# Designing a minibinder against a Pseudomonas syringae monooxygenase

The target is antibiotic biosynthesis monooxygenase from Pseudomonas syringae.

Target sequence: MSTQAKPIVLIAVLNAKTGKEAALKEALLALVEPTRAEPGNIEYVLFEKRDEAGTFYMRECFENQAALDAHVATAHYQQFAAVGGELFAQAPQLIFLDPVSD

Starting binder sequence: SRREAYEELKRLIEKHGMGKFGFVPLDQLEELLDEIAELEETAGDDPDKQRRLARARRQFDENIKQATRILTIMIKNQ

Computed backbone of the complex, before any changes:
Amino acid sequence: MSTQAKPIVLIAVLNAKTGKEAALKEALLALVEPTRAEPGNIEYVLFEKRDEAGTFYMRECFENQAALDAHVATAHYQQFAAVGGELFAQAPQLIFLDPVSD
Amino acid sequence: SRREAYEELKRLIEKHGMGKFGFVPLDQLEELLDEIAELEETAGDDPDKQRRLARARRQFDENIKQATRILTIMIKNQ
Repeated sequence: MSTQAKPIVLIAVLNAKTGKEAALKEALLALVEPTRAEPGNIEYVLFEKRDEAGTFYMRECFENQAALDAHVATAHYQQFAAVGGELFAQAPQLIFLDPVSD
Repeated sequence: SRREAYEELKRLIEKHGMGKFGFVPLDQLEELLDEIAELEETAGDDPDKQRRLARARRQFDENIKQATRILTIMIKNQ
């Protein structure tokens, strides 16, 4: 059995500006399939908070820091980042997590 | 120092015109700095406050590291 580097696990919290809820949702959905196609992506799942339209959580897991760096460098991430200032109520919160179960 | 790292991040964002992207959590980082400063002044040997201080420091250190890496990659792709 091989020893693996510790994965990078995070939840991103994203809040839309008033009136940008649908636009942010669409922009986030556009990230899902291309991100899942990245060699180093393990998990990428989008949630919208129940009964609070425009509040989103992205559950993310990457094999290592290099995989996360590669994600940031992709065209799909860069395209999303370029419009973020028009969509976010505030900067996304990144919550980095340590896995404690399998 | 952590304040210096925060101010450097702000300077880089301004220098490279990256404020418009809105992806760096400057408000969260500043709140953590304020919490760290308050706890450094008030925690003494209170074990609960010492745990909060350690947690705030770790949160700041991880977030400043990742924000700086993201910013660096964004600058390279500009």

All structures and binding effects described here are computed predictions, not experimental findings.

## Round 1: p.Arg69Glu

For this binder, p.Arg69Glu is predicted to hinder binding severely. In the starting design, our first reference, Arg69 on the binder's third helix rests against target Gln65 and forms a salt bridge with target Asp69. The variant cannot be placed reliably on the target. Glutamate reverses the charge, so it probably turns attraction to the aspartate into repulsion. Arg69 stays.

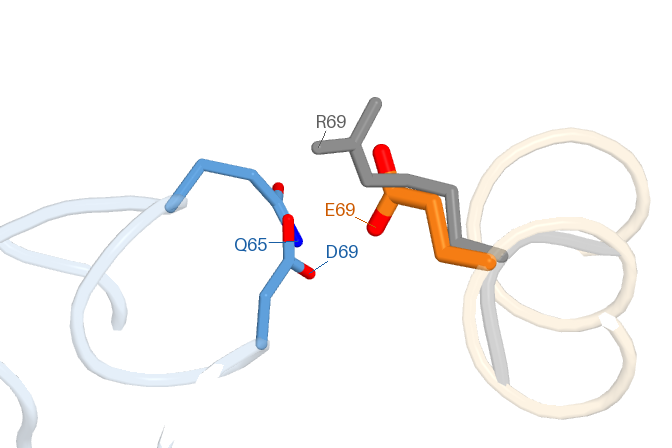
The p.Arg69Glu variant is laid onto the reference pose, with the old side chain in gray, the new one in orange, and target Gln65 and Asp69 in blue. Here and below, any dashes link polar atoms that lie close in one sampled model; only those that persist from model to model count as bonds in the text.

## Round 2: p.Ile70Leu, p.Ile73Val and p.Met74Phe

Taken together, p.Ile70Leu, p.Ile73Val and p.Met74Phe appear to disfavor binding in the model. The original residues form a nonpolar patch on the binder's third helix: Ile70 meets target Val72, Ile73 covers target Asp69, Val72 and Ala73, and Met74 lies against target Tyr77, Gln78 and Ala81. The variant's pose is uncertain. All the replacements remain hydrophobic, which suggests a problem of shape, but this round cannot single out a cause. None is kept.

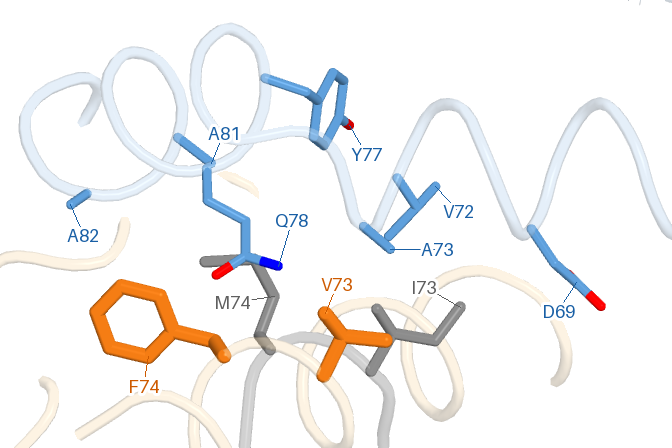
The changes p.Ile73Val and p.Met74Phe are shown with target Asp69, Val72, Ala73, Tyr77, Gln78, Ala81 and Ala82.

## Round 3: p.Ile73Val

Relative to the reference, p.Ile73Val is expected to make a looser binder. Valine keeps isoleucine's branch near the backbone but is a carbon shorter. It still touches target Val72 and Ala73 but no longer reaches target Asp69. That lost packing plausibly explains the cost and may have contributed to the previous result. Ile73 stays.

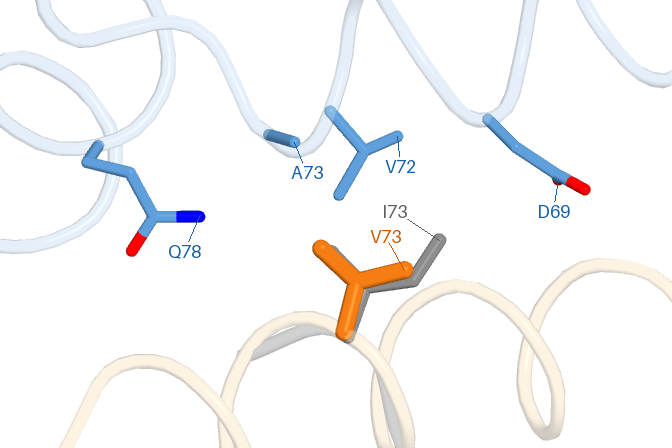
The change p.Ile73Val is shown with target Asp69, Val72, Ala73 and Gln78.

## Round 4: p.Ile73Trp

In the p.Ile73Trp variant, the predicted interaction with the target is greatly weakened. Where isoleucine fits against target Asp69, Val72 and Ala73, tryptophan yields no dependable bound arrangement. Its large, rigid ring system probably cannot fit where the binder and target helices meet. The reference is unchanged.

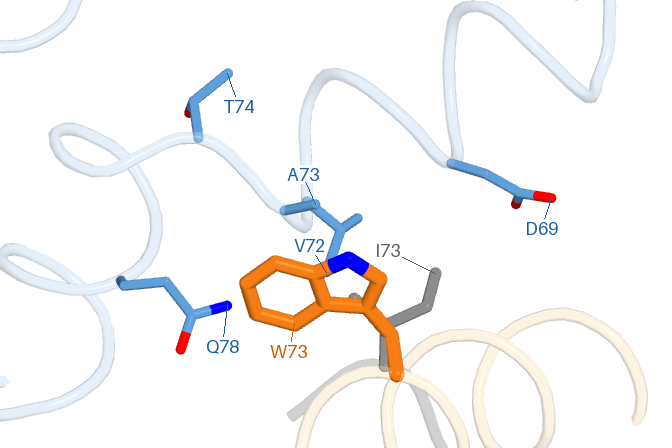
The p.Ile73Trp variant is laid onto the reference pose beside target Asp69, Val72, Ala73, Thr74 and Gln78.

## Round 5: p.Phe21Thr, p.Phe23Met and p.Met74Leu

For this binder, p.Phe21Thr, p.Phe23Met and p.Met74Leu together are predicted to help binding. In the binder's loop, Phe23 only grazes target Ala91 and Pro92, whereas Met23 settles among target Tyr77, Phe80, Ala81, Phe88 and Pro92. A flexible, nonpolar chain may enter this aromatic pocket more easily than a rigid ring.

Binder Thr21 keeps the backbone hydrogen bond to target Gly85, while its packing shifts from target Ala82 to Ala81. On the third helix, Leu74 retains target Tyr77 and Ala81 but loses Gln78. Binder Lys20 also gains a backbone hydrogen bond to target Gly85, and binder Pro25 meets target Ala91. The benefit belongs to the set, since no change is isolated, and this variant becomes the reference.

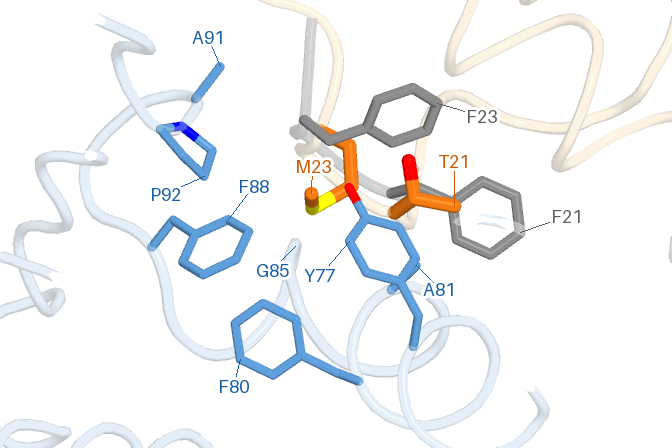
The changes p.Phe23Met and p.Phe21Thr are shown with target Tyr77, Phe80, Ala81, Gly85, Phe88, Ala91 and Pro92.

## Round 6: p.Ile73Leu

Taken on its own, p.Ile73Leu appears to disfavor binding in the prediction. Leucine holds on to target Asp69 and Val72 but loses Ala73, and binder Thr21 loses its packing against target Ala81. Leucine and isoleucine are the same size but branch differently. Alongside the valine and tryptophan results, this suggests that the site selects for both size and shape. Ile73 stays.

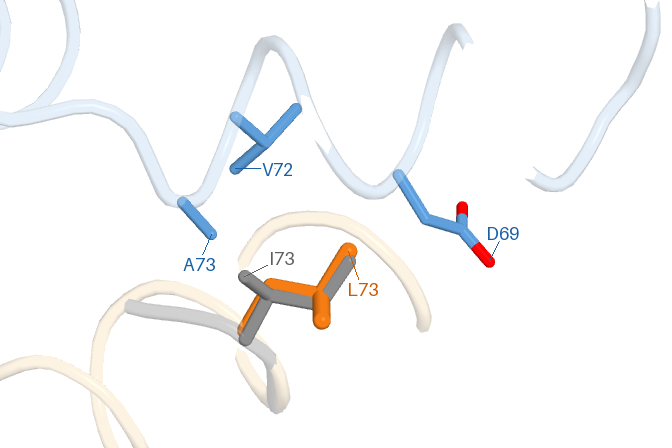
The change p.Ile73Leu is shown with target Asp69, Val72 and Ala73.

## Round 7: p.Met23Gln

Compared with the reference, p.Met23Gln is predicted to give a looser binder. Glutamine in this loop position still lies against target Phe80 and Ala81 and trades packing on target Tyr77 for a hydrogen bond, but it loses target Phe88 and Pro92. The new bond probably cannot repay the lost packing and the cost of taking an amide out of water. Met23 is retained.

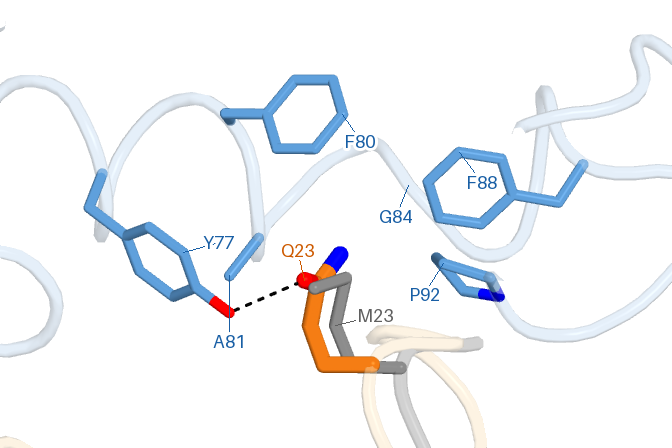
The change p.Met23Gln is shown with target Tyr77, Phe80, Ala81, Gly84, Phe88 and Pro92.

## Round 8: p.Val24Phe

In the p.Val24Phe variant, the modelled interaction with the target is strengthened. Both valine and phenylalanine at this loop position merely brush target Ala91, so the contacts do not explain the gain. The larger ring might help steady the binder's own loop next to Met23. The variant becomes the reference.

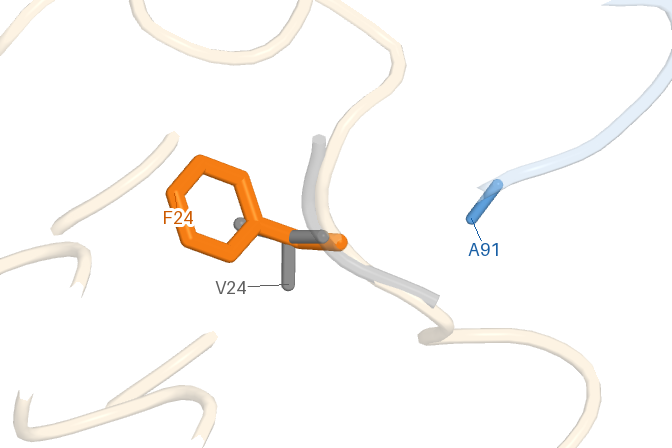
The change p.Val24Phe is shown with target Ala91.

## Round 9: p.Phe24Tyr

For this binder, p.Phe24Tyr is predicted to hinder binding greatly. Tyrosine adds only a hydroxyl group, and contact with target Ala91 remains marginal, so the interface again offers no explanation. If the side chain tucks into a nonpolar space within the binder, phenylalanine could fill it better than valine while a hydroxyl would be poorly tolerated. Phe24 stays.

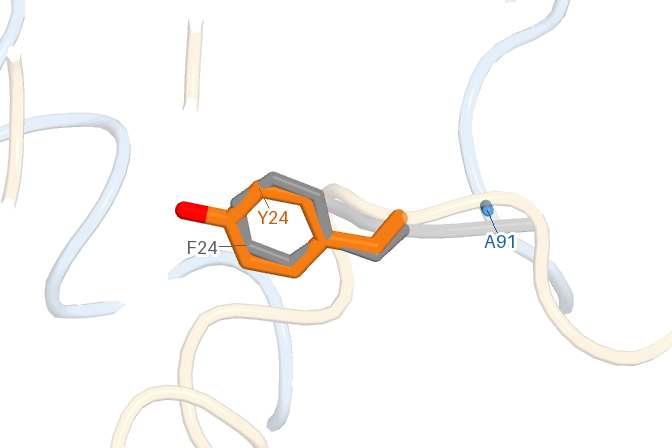
The change p.Phe24Tyr is shown with target Ala91.

## Round 10: p.Glu62Gln

Taken on its own, p.Glu62Gln appears binding-neutral in the model. This third-helix residue only skims target Phe96, whether as glutamate or as glutamine. The change removes a negative charge while roughly preserving shape, which suggests that the charge matters little here. The reference keeps Glu62.

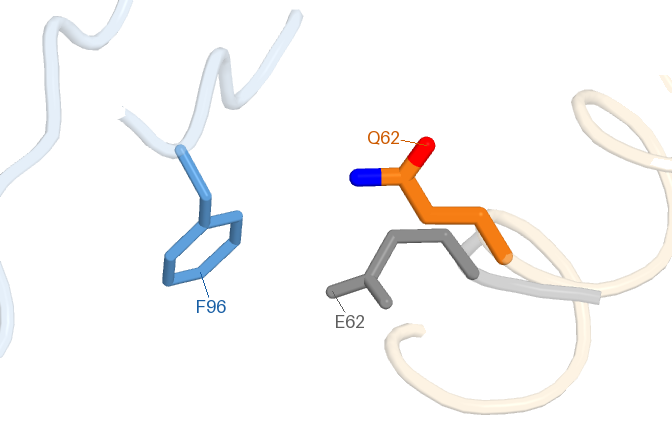
The change p.Glu62Gln is shown with target Phe96.

## Round 11: p.Phe24Met, p.Arg69Tyr and p.Asn77Met

The combination of p.Phe24Met, p.Arg69Tyr and p.Asn77Met is expected to bind more loosely than the reference. Binder Met24, like phenylalanine, hardly reaches target Ala91. Binder Tyr69 leans on target Asp69 but loses the salt bridge and the contact with target Gln65. Near the end of the third helix, Met77 packs against target Gln78 and Ala82, where asparagine only grazes target Ala73 and Gln78.

Elsewhere, binder Gln28 gains contact with target Gln93, and binder Gln59 meets target Phe96 and hydrogen-bonds to its backbone. However, binder Lys20, Thr21 and Met23 lose their respective contacts with target Gly85, Ala81 and Tyr77. The losses may outweigh the gains, though no single change can be blamed. None is kept.

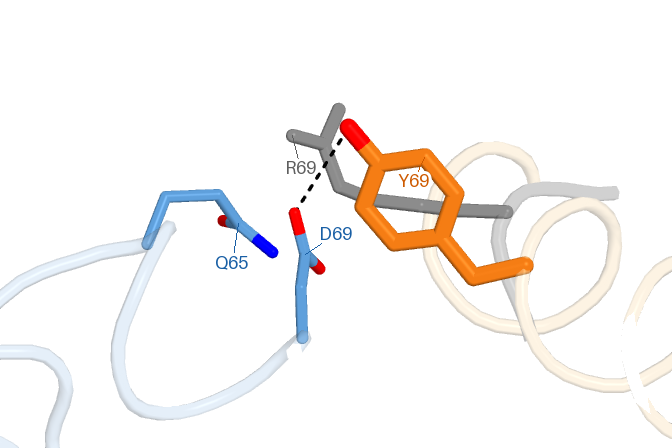
The change p.Arg69Tyr is shown with target Gln65 and Asp69.

## Round 12: p.Ile70Val

In the p.Ile70Val variant, the computed interaction with the target is strengthened. The shorter side chain still meets target Val72, and the differences lie elsewhere. Binder Met23 and Glu62 gain packing against target Phe80 and Phe96, respectively, and binder Gln66 gains a hydrogen bond to target Gln65. Binder Arg69 and Leu74 give up packing against target Asp69 and Val72, although the salt bridge survives. Removing a little bulk may let the third helix seat more favorably. This variant becomes the reference.

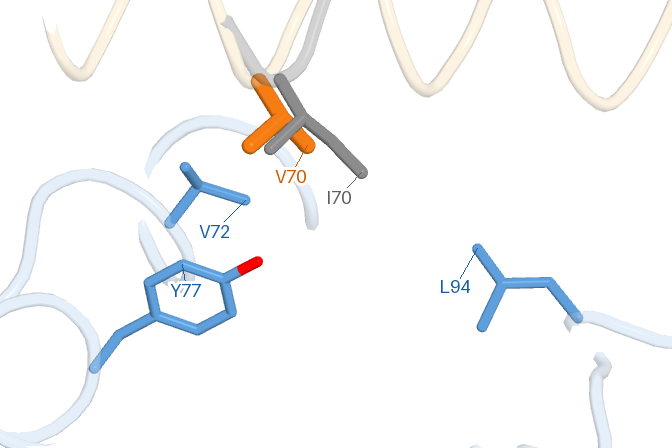
The change p.Ile70Val is shown with target Val72, Tyr77 and Leu94.

## Round 13: p.Asn63Phe

For this binder, p.Asn63Phe is predicted to hinder binding severely. Asn63 on the third helix hydrogen-bonds to the backbone of Leu94 in a target strand. Phenylalanine's ring cannot make that bond and finds no lasting contact of its own. Binder Gln66 also loses target Gln65 and Leu68, and binder Met23 loses target Phe80, suggesting that the small amide helps align the wider interface. Asn63 stays.

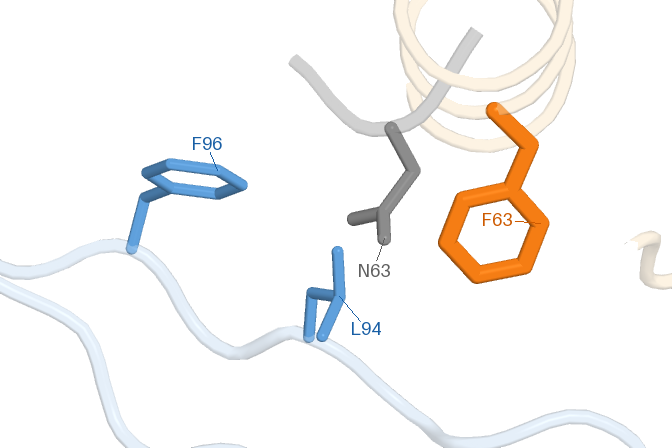
The change p.Asn63Phe is shown with target Leu94 and Phe96.

## Round 14: p.Met18Leu, p.Gly19Glu and p.Glu31Arg

Taken as a set, p.Met18Leu, p.Gly19Glu and p.Glu31Arg appear to disfavor binding in the prediction. Binder positions 18 and 19 lie in the loop and position 31 in the second helix, and none consistently touches the target before or after. Even so, binder Glu62 loses target Phe96 and binder Gln66 loses target Leu68. The effect is presumably indirect, perhaps because replacing glycine restricts the loop, but the cause is unresolved. The reference stands.

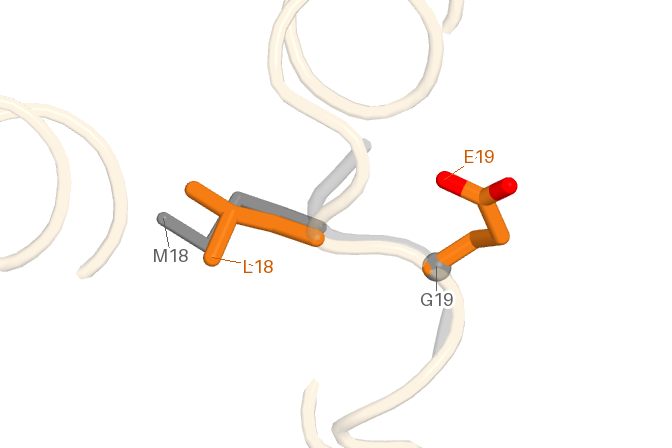
The changes p.Met18Leu and p.Gly19Glu are shown, with no target residue close enough to draw.

## Round 15: p.Tyr6Leu, p.Ala54Arg and p.Lys76Ala

Together, p.Tyr6Leu, p.Ala54Arg and p.Lys76Ala are expected to make the binder neither tighter nor looser than the reference. Position 6 is in the binder's first helix, and positions 54 and 76 are in the third. Neither the old nor the new residues engage the target persistently, which may explain why these shifts in size and charge are tolerated as a set. They are not carried forward.

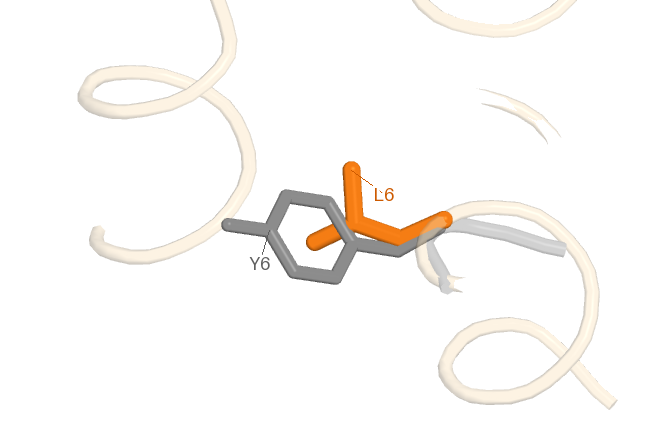
The change p.Tyr6Leu is shown, with no target residue near enough to include.

## Round 16: p.Thr21Phe, p.Val70Ile and p.Ile73Val

In the variant carrying p.Thr21Phe, p.Val70Ile and p.Ile73Val, the predicted interaction is greatly weakened. Binder Phe21 keeps target Ala81 and the backbone bond to Gly85 while adding Ala82. Binder Ile70 still meets target Val72, but Val73 again falls short of target Asp69. Binder Asn77 shifts from target Gln78 to Ala73, and binder Met23 and Gln66 lose target Phe80 and Leu68, respectively. Rounds 3 and 12 suggest that both helix changes contribute, while the share of Phe21 is unknown. None is kept.

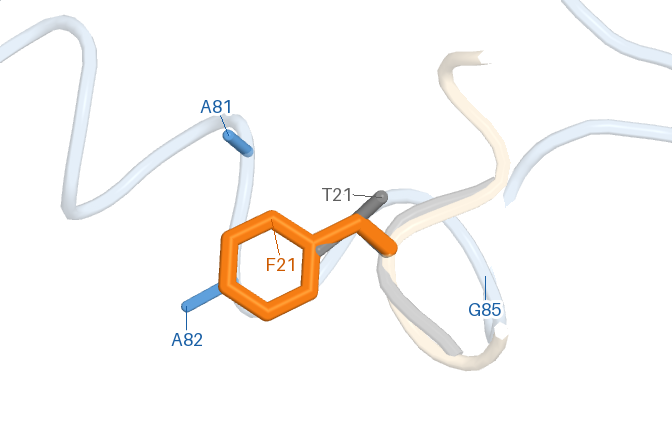
The change p.Thr21Phe is shown with target Ala81, Ala82 and Gly85.

## Round 17: p.Asn63Met, p.Gln66Leu and p.Arg69His

For this binder, p.Asn63Met, p.Gln66Leu and p.Arg69His together are predicted to hinder binding greatly. On the third helix, Met63 loses the bond to the backbone of target Leu94 and makes no stable contact. Binder Leu66 packs against target Leu94 and Phe96, giving up target Leu68 and the hydrogen bond to Gln65. Binder His69 touches and hydrogen-bonds to target Asp69, but this shorter, usually uncharged residue forms no salt bridge. Added nonpolar contact apparently cannot replace the original polar pairings, although the individual costs cannot be separated. The reference stands.

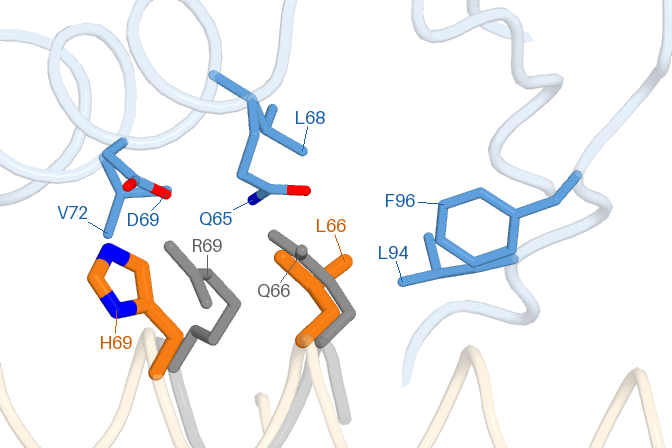
The changes p.Gln66Leu and p.Arg69His are shown with target Gln65, Leu68, Asp69, Val72, Leu94 and Phe96.

## The resulting design

The best design is the reference from round 12, carrying p.Phe21Thr, p.Phe23Met, p.Val24Phe, p.Ile70Val and p.Met74Leu. It is predicted to bind far better than the starting design, and its interface is modelled with confidence.

Final binder sequence: SRREAYEELKRLIEKHGMGKTGMFPLDQLEELLDEIAELEETAGDDPDKQRRLARARRQFDENIKQATRVLTILIKNQ

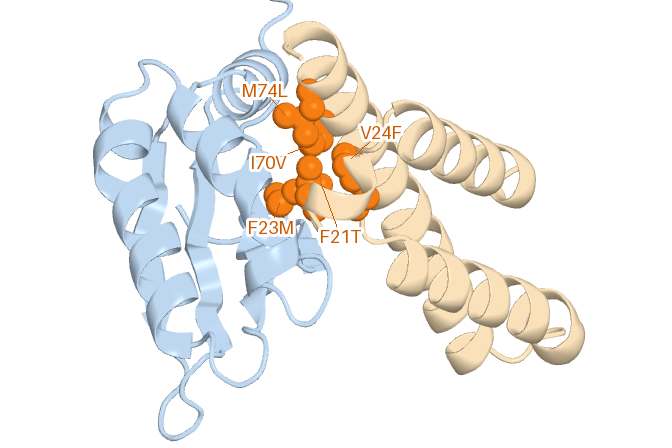
The whole final complex is shown with the target in pale blue, the binder in pale orange, and side chains that differ from the start as orange spheres.

## What this target wants from a binder

The predictions favor a binder helix with a polar stretch followed by a compact nonpolar one. In the polar stretch, the amide of Asn63 bonds to the backbone of target Leu94, Gln66 bonds to target Gln65 while lying against Leu68 and Phe96, and positively charged Arg69 pairs with target Asp69. In the nonpolar stretch, a small Val70 meets target Val72, and Ile73 spans target Asp69, Val72 and Ala73. Binder Leu74 and Asn77 extend the contact to target Gln78.

In the binder's loop, the predictions favor a flexible, hydrophobic Met23 against target Phe80, Ala81, Phe88 and Pro92, with backbone hydrogen bonds from Lys20 and Thr21 to target Gly85. Phenylalanine is preferred at binder position 24 despite making little direct contact.

Within the binder, the predictions argue against reversing the charge at position 69, replacing the amide at 63 with a hydrophobic group, placing an amide at 23 or tyrosine at 24, and restoring the bulk at 70. At position 73, smaller, larger and differently branched side chains all fare worse than isoleucine, so a close fit appears to matter more than added hydrophobic bulk.